The surface this nanobody covers on its target, ubiquitin-like-specific protease ESD4 isoform X1 from Lolium perenne, is made of a helix, neighbouring loops and the strands beside them. Acidic side chains there mix with arginines, histidines and hydrophobic residues.

Target sequence, possibly a single domain of the protein: MAMQIFLPLNRGLHWYAAVIIPEERDIQILNSIPSMEPGDELQHTLEGIAAYLRMAEETLKEVSKSHKWPDYDVHLWNRTTIKNLPKQKDQSSCGLFVLLFIQYWTGKKLSKKNYTERCRHL

Starting nanobody: QVKLEESGGGLVQAGGSLRLSCAASGRTSSIYAMGWFRQTPGKERELVAAISIRYGSTHYADSVKGRFTISRDNAKSTVYLQMNSLKPEDTAVYYCAALEGGYRWDYWGPGTQVTVSS

In silico complex, binder last:
Amino acid sequence: MAMQIFLPLNRGLHWYAAVIIPEERDIQILNSIPSMEPGDELQHTLEGIAAYLRMAEETLKEVSKSHKWPDYDVHLWNRTTIKNLPKQKDQSSCGLFVLLFIQYWTGKKLSKKNYTERCRHL
Amino acid sequence: QVKLEESGGGLVQAGGSLRLSCAASGRTSSIYAMGWFRQTPGKERELVAAISIRYGSTHYADSVKGRFTISRDNAKSTVYLQMNSLKPEDTAVYYCAALEGGYRWDYWGPGTQVTVSS
Repeated sequence: MAMQIFLPLNRGLHWYAAVIIPEERDIQILNSIPSMEPGDELQHTLEGIAAYLRMAEETLKEVSKSHKWPDYDVHLWNRTTIKNLPKQKDQSSCGLFVLLFIQYWTGKKLSKKNYTERCRHL
Repeated sequence: QVKLEESGGGLVQAGGSLRLSCAASGRTSSIYAMGWFRQTPGKERELVAAISIRYGSTHYADSVKGRFTISRDNAKSTVYLQMNSLKPEDTAVYYCAALEGGYRWDYWGPGTQVTVSS
């Protein structure tokens, strides 16, 4: 199973998710309103994470024989906007969509298990 | 808003060196990172090297580590890619790119051809 780190992020009044995928050196963007794109908050968060990982580097090497990070330069990794996601029809449900993304995102698609039923309650 | 222009590409013998330059002009104050991508026909662009403007930290693709060096001239908003020990598989169009606005690599140069003969 590939490691995924979910970052719930906010730009103004809109929530979206970024997913750090260390094995791919990729940042996936899961956004229920595509026209409301991420802004500076994404880069600032990734720069903070990169700084934190570098600060913790010695500890990470000591406690893990097989750490899963190919490098700590998450702020310079590629960004992939994920298409074909459920789209929000209102202006207020983005937080719930982020929670559904976190619960059902598999790295390549949303699991079809129960997410259709959960989206109906939005 | 931001204009990027590459130079320094060309034909070089395997084992040789080239230095690429990318000059950024326009509203460069919001650029978070600059980098080099390369592309061969029929394939997607791949990140080769990048440098953070705020932190100066660098990142390299595994295939170029130890051979390529990215650097920046702070006074001129210019980024360089020193390419040493070139191999035929380094042959590609090299694109300079800028990460502006925090979201994606939004600005791209027109590209410069690098050809490494065996």

All structures and outcomes here are computed rather than measured, and real binding may differ. Numbering runs sequentially along each chain, not by an antibody scheme.

At the start, the binder's CDR1 rests Y32 on target D40, Q43 and H44. CDR2 spans target E47 and the loop from D73 to L76, CDR3 reaches toward target I29, E37 and R79, and framework D62 forms a salt bridge with target R25. Each step alters the best design so far and is compared with it. Replacements are always in the binder and carry forward only when they improve the prediction.

The first step is R54I+W105F. Binder R54, in CDR2, forms a salt bridge with target E47, while W105 in CDR3 grazes target L76 and W77. With both replacements in place, the binder appears to fall far short of the starting design, and no reliable pose emerges. Isoleucine cannot make the salt bridge, a plausible cause, though the smaller ring at 105 may contribute.

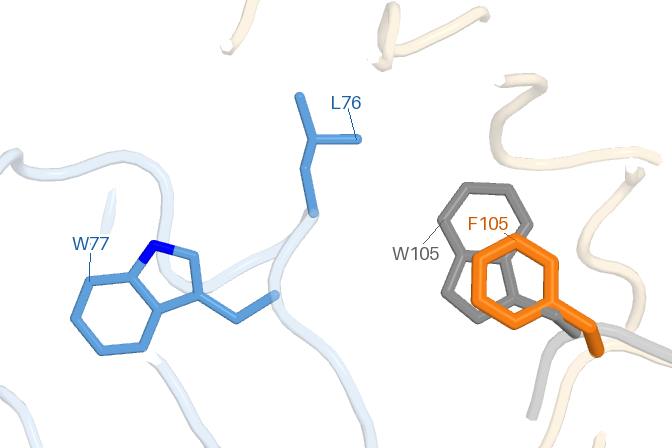
W105F laid onto the earlier pose beside target L76 and W77, with the old side chain gray, the new one orange and target residues blue. Only one of the repeated predictions is pictured each time, with dashes for its possible hydrogen bonds; the description keeps to bonds found in a majority of the models.

Next comes Y55V+S57D+W105Y. In CDR2, Y55 lies against target E47 and S57 hydrogen-bonds to target H75, while W105 has only its light touch on target L76 and W77. Checked in silico, this looks like an upgrade, and all three are kept. V55 hardly meets the target, and D57 both bonds to and rests on H75. Y105 hydrogen-bonds to the backbone of target L76 and, through its own backbone, to target N78, although binder Y32 loses target H44. A polar anchor at 105 may help, but the replacements share the credit.

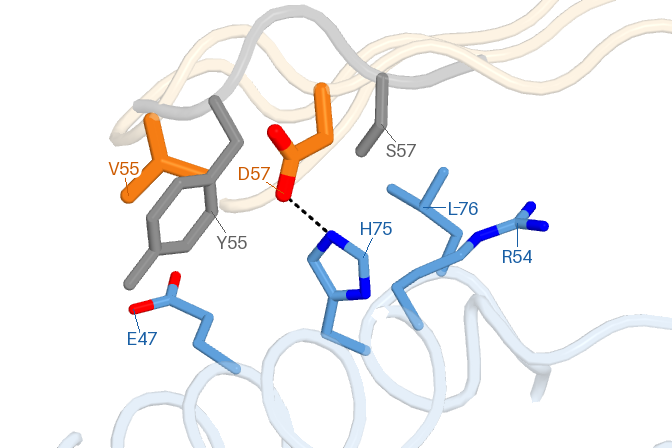
S57D and Y55V with target E47, R54, H75 and L76.

R54Y replaces the binder arginine, which now leans on target H44 as well as pairing with E47. The predicted call is much worse, with no dependable pose. Tyrosine offers bulk but no charge, suggesting that the attraction to E47 is what matters.

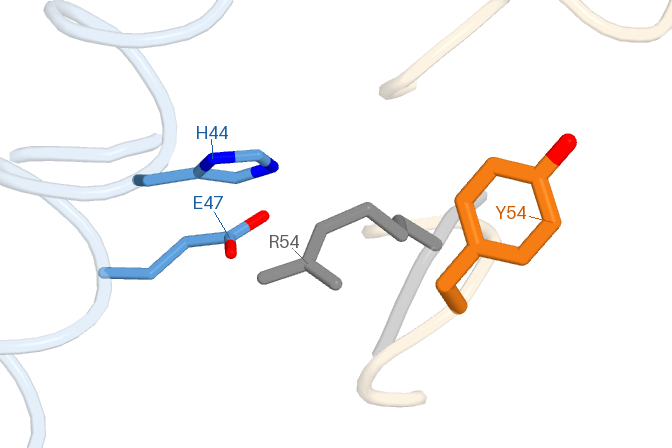
R54Y near target H44 and E47.

H59E changes a CDR2 histidine that sits against target D71 and D73 and hydrogen-bonds to the latter. Predicted binding falls sharply, and the complex is left uncertain. A glutamate would bring negative charge up to these aspartates, probably turning a hydrogen bond into repulsion.

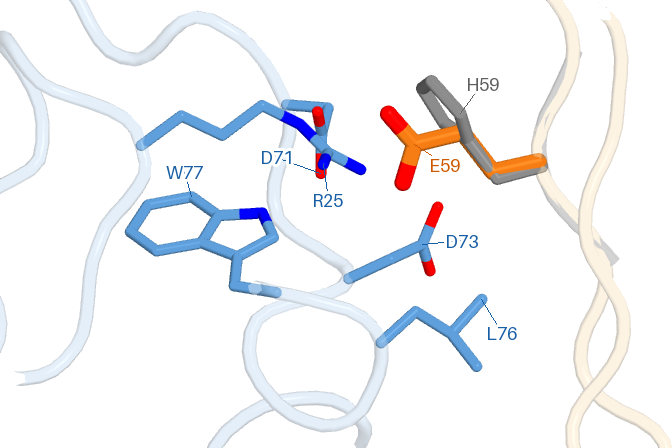
H59E overlaid on the earlier pose, near target D71, D73 and L76.

Y103S removes a CDR3 ring that lies on target E37 and hydrogen-bonds to it. This leaves predicted affinity about as it is, so tyrosine stays. The serine merely brushes target R79. In this arrangement, the ring's contact with E37 seems to be worth little.

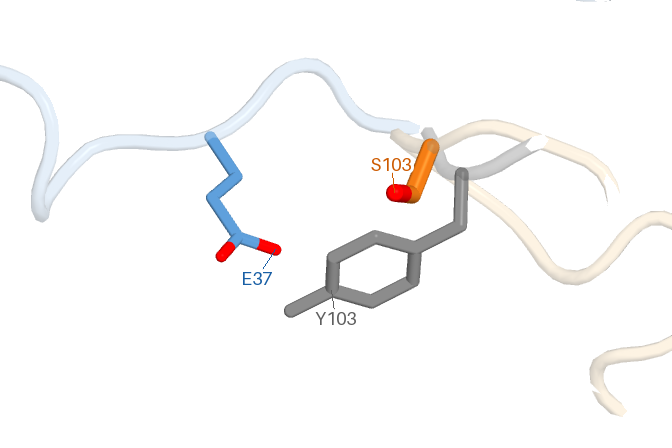
Y103S beside target E37.

D57E lengthens the CDR2 aspartate that bonds to and rests on target H75. The computed verdict is greatly reduced binding, without a trustworthy pose. The charge is unchanged, so the extra methylene may simply overshoot a site suited to a short side chain.

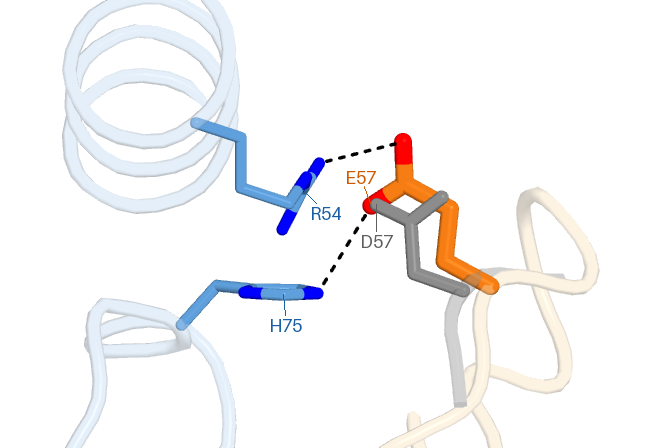
D57E with target R54 and H75.

R104D+Y105D puts two acids into CDR3. Binder R104, paired with target E37 at the start, now only skims target N78, R79 and T80, while Y105 bonds to target L76 and N78. The variant is predicted to underperform the best design so far by a wide margin, and it finds no settled pose. Losing the tyrosine could be enough, though the added negative charge may also hurt.

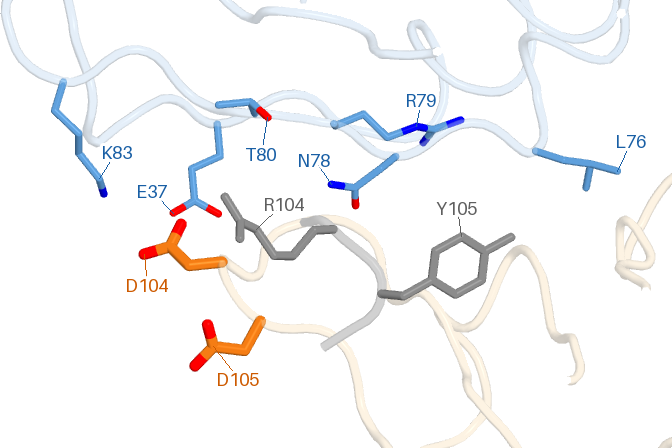
R104D and Y105D placed on the earlier pose, near target E37, L76, N78 and R79.

D57S+L99G shortens two side chains: D57, on target H75, and CDR3's L99, which lies against target R79. In silico this looks like a severe downgrade, with no convincing complex. Glycine might loosen the base of CDR3, but this step cannot separate the two replacements.

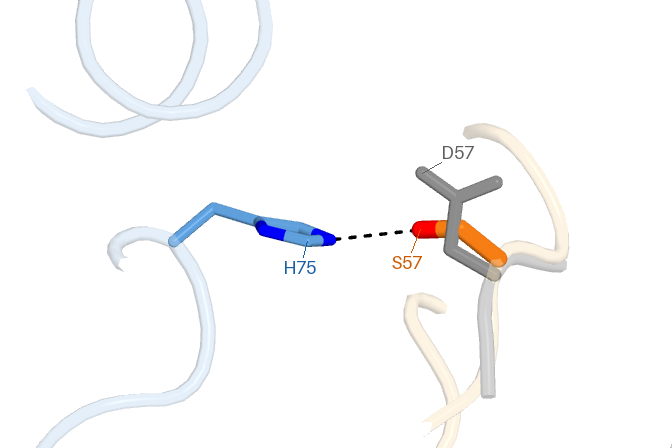
D57S beside target H75.

R54E reverses the charge of the binder residue touching target H44 and E47. The modelled call is far worse, and no clear pose forms. An acid facing E47 should be repelled. Together with the tyrosine result, this points to a need for positive charge here.

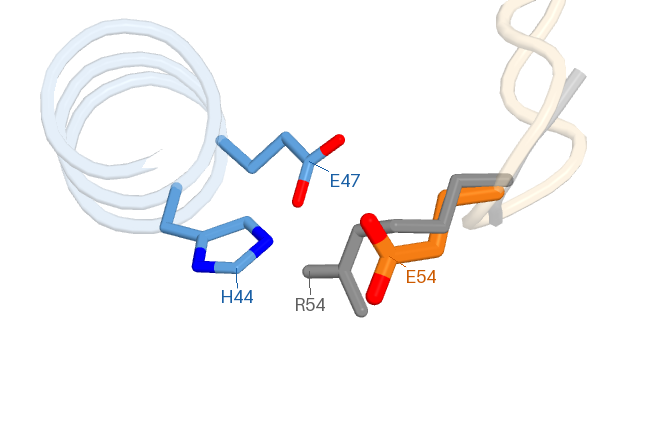
R54E superimposed on the earlier pose with target H44 and E47.

G102E adds a side chain where CDR3 passes lightly over target P38, R79 and T81. Expected binding falls, though a pose survives. The glutamate presses against target E37 and P38, and the like charge of E37 probably outweighs the added contact.

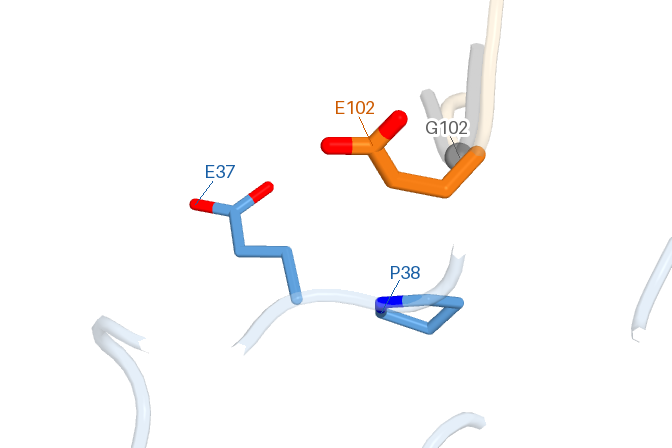
G102E next to target E37 and P38.

R104G strips away the arginine that skims target N78, R79 and T80. It improves predicted affinity and is carried forward. The glycine only grazes R79, and binder R54 loses its contact with target H44, so direct contacts do not explain the gain. Removing a positive charge near R79, or letting CDR3 bend more freely, may be responsible.

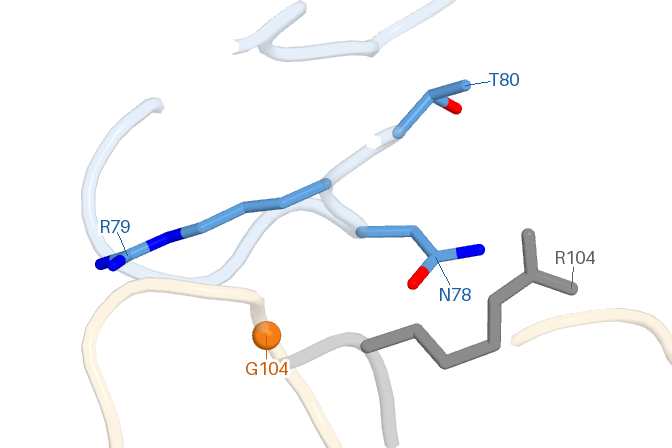
R104G with target N78, R79 and T80.

S52Y enlarges a CDR2 serine that is just within reach of target E47 and L76. The verdict from the prediction is much weaker binding. Yet the tyrosine hydrogen-bonds to target Q43 and E47 and lies against them, H75 and L76. These contacts do not account for the loss; perhaps the ring wedges into a tight space and disturbs the fit elsewhere.

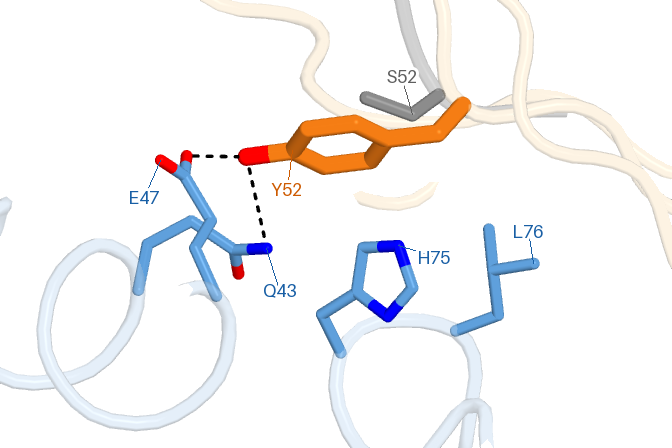
S52Y among target Q43, E47, H75 and L76.

L99W+G101V+Y105F alters CDR3. L99 rests on target R79, G101 lightly touches target E37 and R79, and Y105 bonds to the backbone of target L76 while lying on N78. So changed, the binder appears far inferior to the best design so far, with no credible pose. Added bulk at 99 or 101 and the missing hydroxyl at 105 are all possible causes.

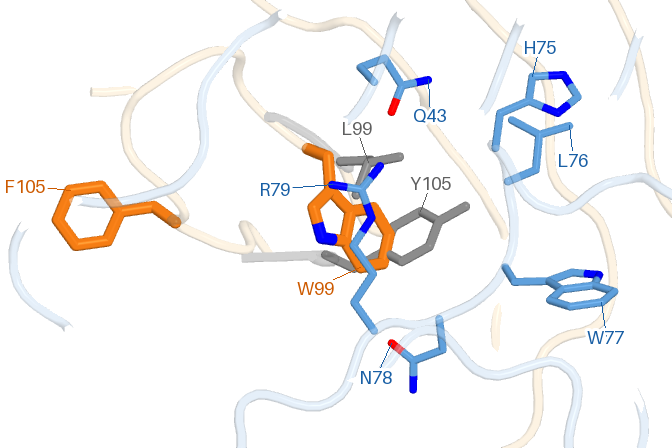
L99W and Y105F laid onto the earlier pose, near target L76, W77, N78 and R79.

G102A+Y105S pairs a change at G102, whose backbone now hydrogen-bonds to target E37 and R79, with removal of the ring beside target L76 and N78. Checked computationally, it looks like a steep downgrade, and the pose is uncertain. Serine is probably too short to stand in for tyrosine, and alanine may restrict a turn that glycine allows.

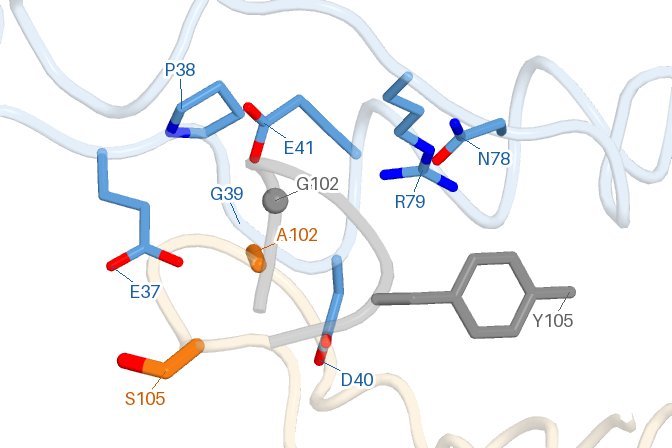
G102A and Y105S set on the earlier pose, with target E37, P38, N78 and R79.

G101L+Y103N+G104L remodels the tip of CDR3. Both glycines sit lightly by target R79. Y103 now lies against target I29, E37, P38 and T81, and hydrogen-bonds to target N31 and the backbone of P34. The predicted call is far worse, with no reliable placement. The leucines may crowd the loop, or the ring may matter more in its present position than it did earlier.

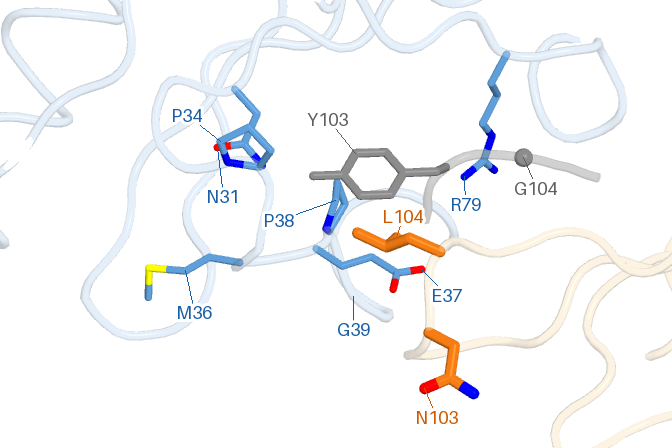
Y103N and G104L overlaid on the earlier pose, near target N31, P34, E37, P38 and R79.

Y105I changes only the tyrosine that bonds to the backbone of target L76 and rests on N78. Computed binding drops steeply, and no firm pose remains. A branched aliphatic side chain apparently cannot replace a flat ring with a hydrogen-bond donor. This makes position 105 a likely contributor to the earlier combined losses.

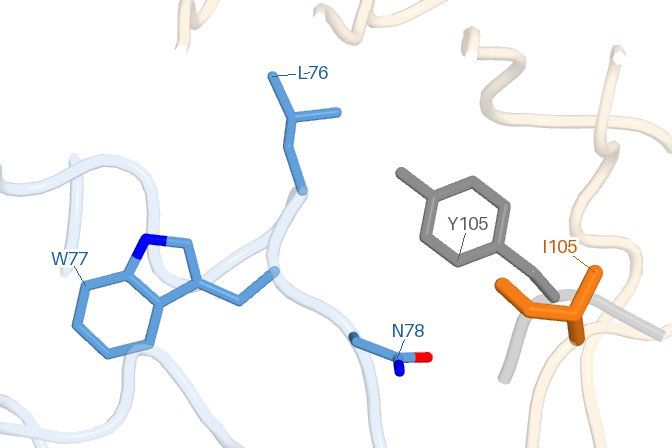
Y105I placed on the earlier pose beside target L76, W77 and N78.

I53L+V55Y+Y105F combines two CDR2 positions that have no lasting target contact with the tyrosine at target L76 and N78. It greatly weakens predicted affinity and leaves the pose unresolved. The starting design accommodated Y55, so suspicion falls on the lost hydroxyl at 105, although the CDR2 replacements cannot be excluded.

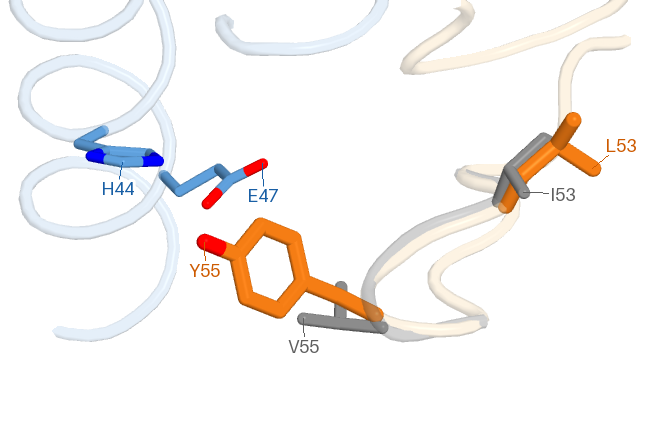
V55Y and I53L superimposed on the earlier pose, near target H44 and E47.

L99V+Y103F trims the leucine on target R79 and removes the hydroxyl from the ring lying among target I29, N31, E37 and P38. The modelled verdict is improved binding, and both are kept. V99 only brushes target Q43 and R79. F103 nestles among target R11, Y16, I29, N31, M36 and L42, with its backbone bonded to R79. The backbones of binder G101 and G102 gain hydrogen bonds to target R11, and G101 also bonds to the backbone of target G39. Without its hydroxyl, the ring may settle more easily into this partly hydrophobic pocket, though valine could also help reposition the loop.

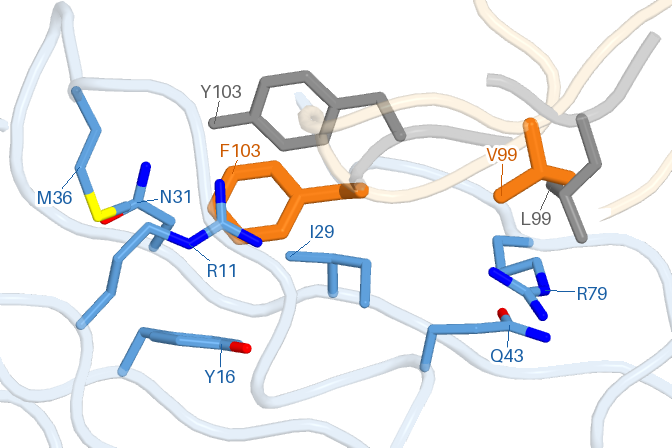
Y103F and L99V with target R11, Y16, I29, N31, M36, Q43 and R79.

D57S, now alone, replaces an aspartate that bonds to and rests on target H75 and also forms a salt bridge with the target's own R54. With serine in place, the binder appears to match the best design so far, and aspartate is retained. Serine keeps the H75 hydrogen bond, and binder R54 gains packing on target E47. The lost salt bridge therefore seems dispensable, which implicates L99G in the earlier D57S+L99G result, although the background differed.

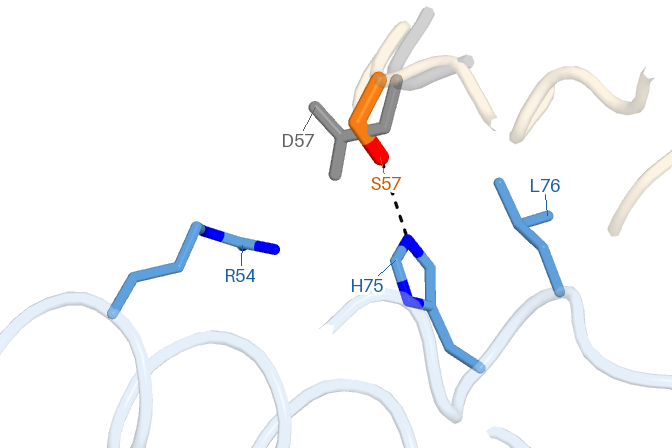
D57S with target R54, H75 and L76.

The best design overall carries Y55V+S57D+L99V+Y103F+R104G+W105Y. It is predicted to bind far better than the start, with a confidently modelled interface.

Its sequence: QVKLEESGGGLVQAGGSLRLSCAASGRTSSIYAMGWFRQTPGKERELVAAISIRVGDTHYADSVKGRFTISRDNAKSTVYLQMNSLKPEDTAVYYCAAVEGGFGYDYWGPGTQVTVSS

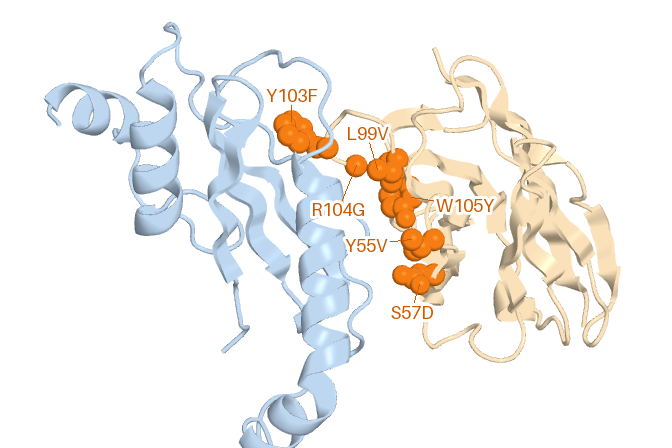
The final complex, with the target pale blue, the binder pale orange and side chains that differ from the start as orange spheres.

The predictions favor a binder anchored by both CDR2 and CDR3. In CDR2 they favor arginine at 54 facing target E47, histidine at 59 against target D73, and a short hydrogen-bonding residue, aspartate or serine, at 57 beside target H75. In CDR3 they favor tyrosine at 105, reaching the backbone of target L76, and phenylalanine at 103 in the pocket around target Y16, I29, M36 and L42, a gain seen together with valine at 99. Glycines at 101, 102 and 104 appear to suit the loop, though only 102 and 104 were changed singly.

Supporting contacts, never varied, come from binder Y32 on target D40 and Q43, F37 on target N78, L47 on target W77, A50 on target L76, and D62 paired with target R25.

The predictions disfavor acids at 54, 59 and 102, where they face the target's own acids. They also argue against the longer glutamate at 57, a bulky ring at 52 despite its added contacts, and giving up the tyrosine at 105.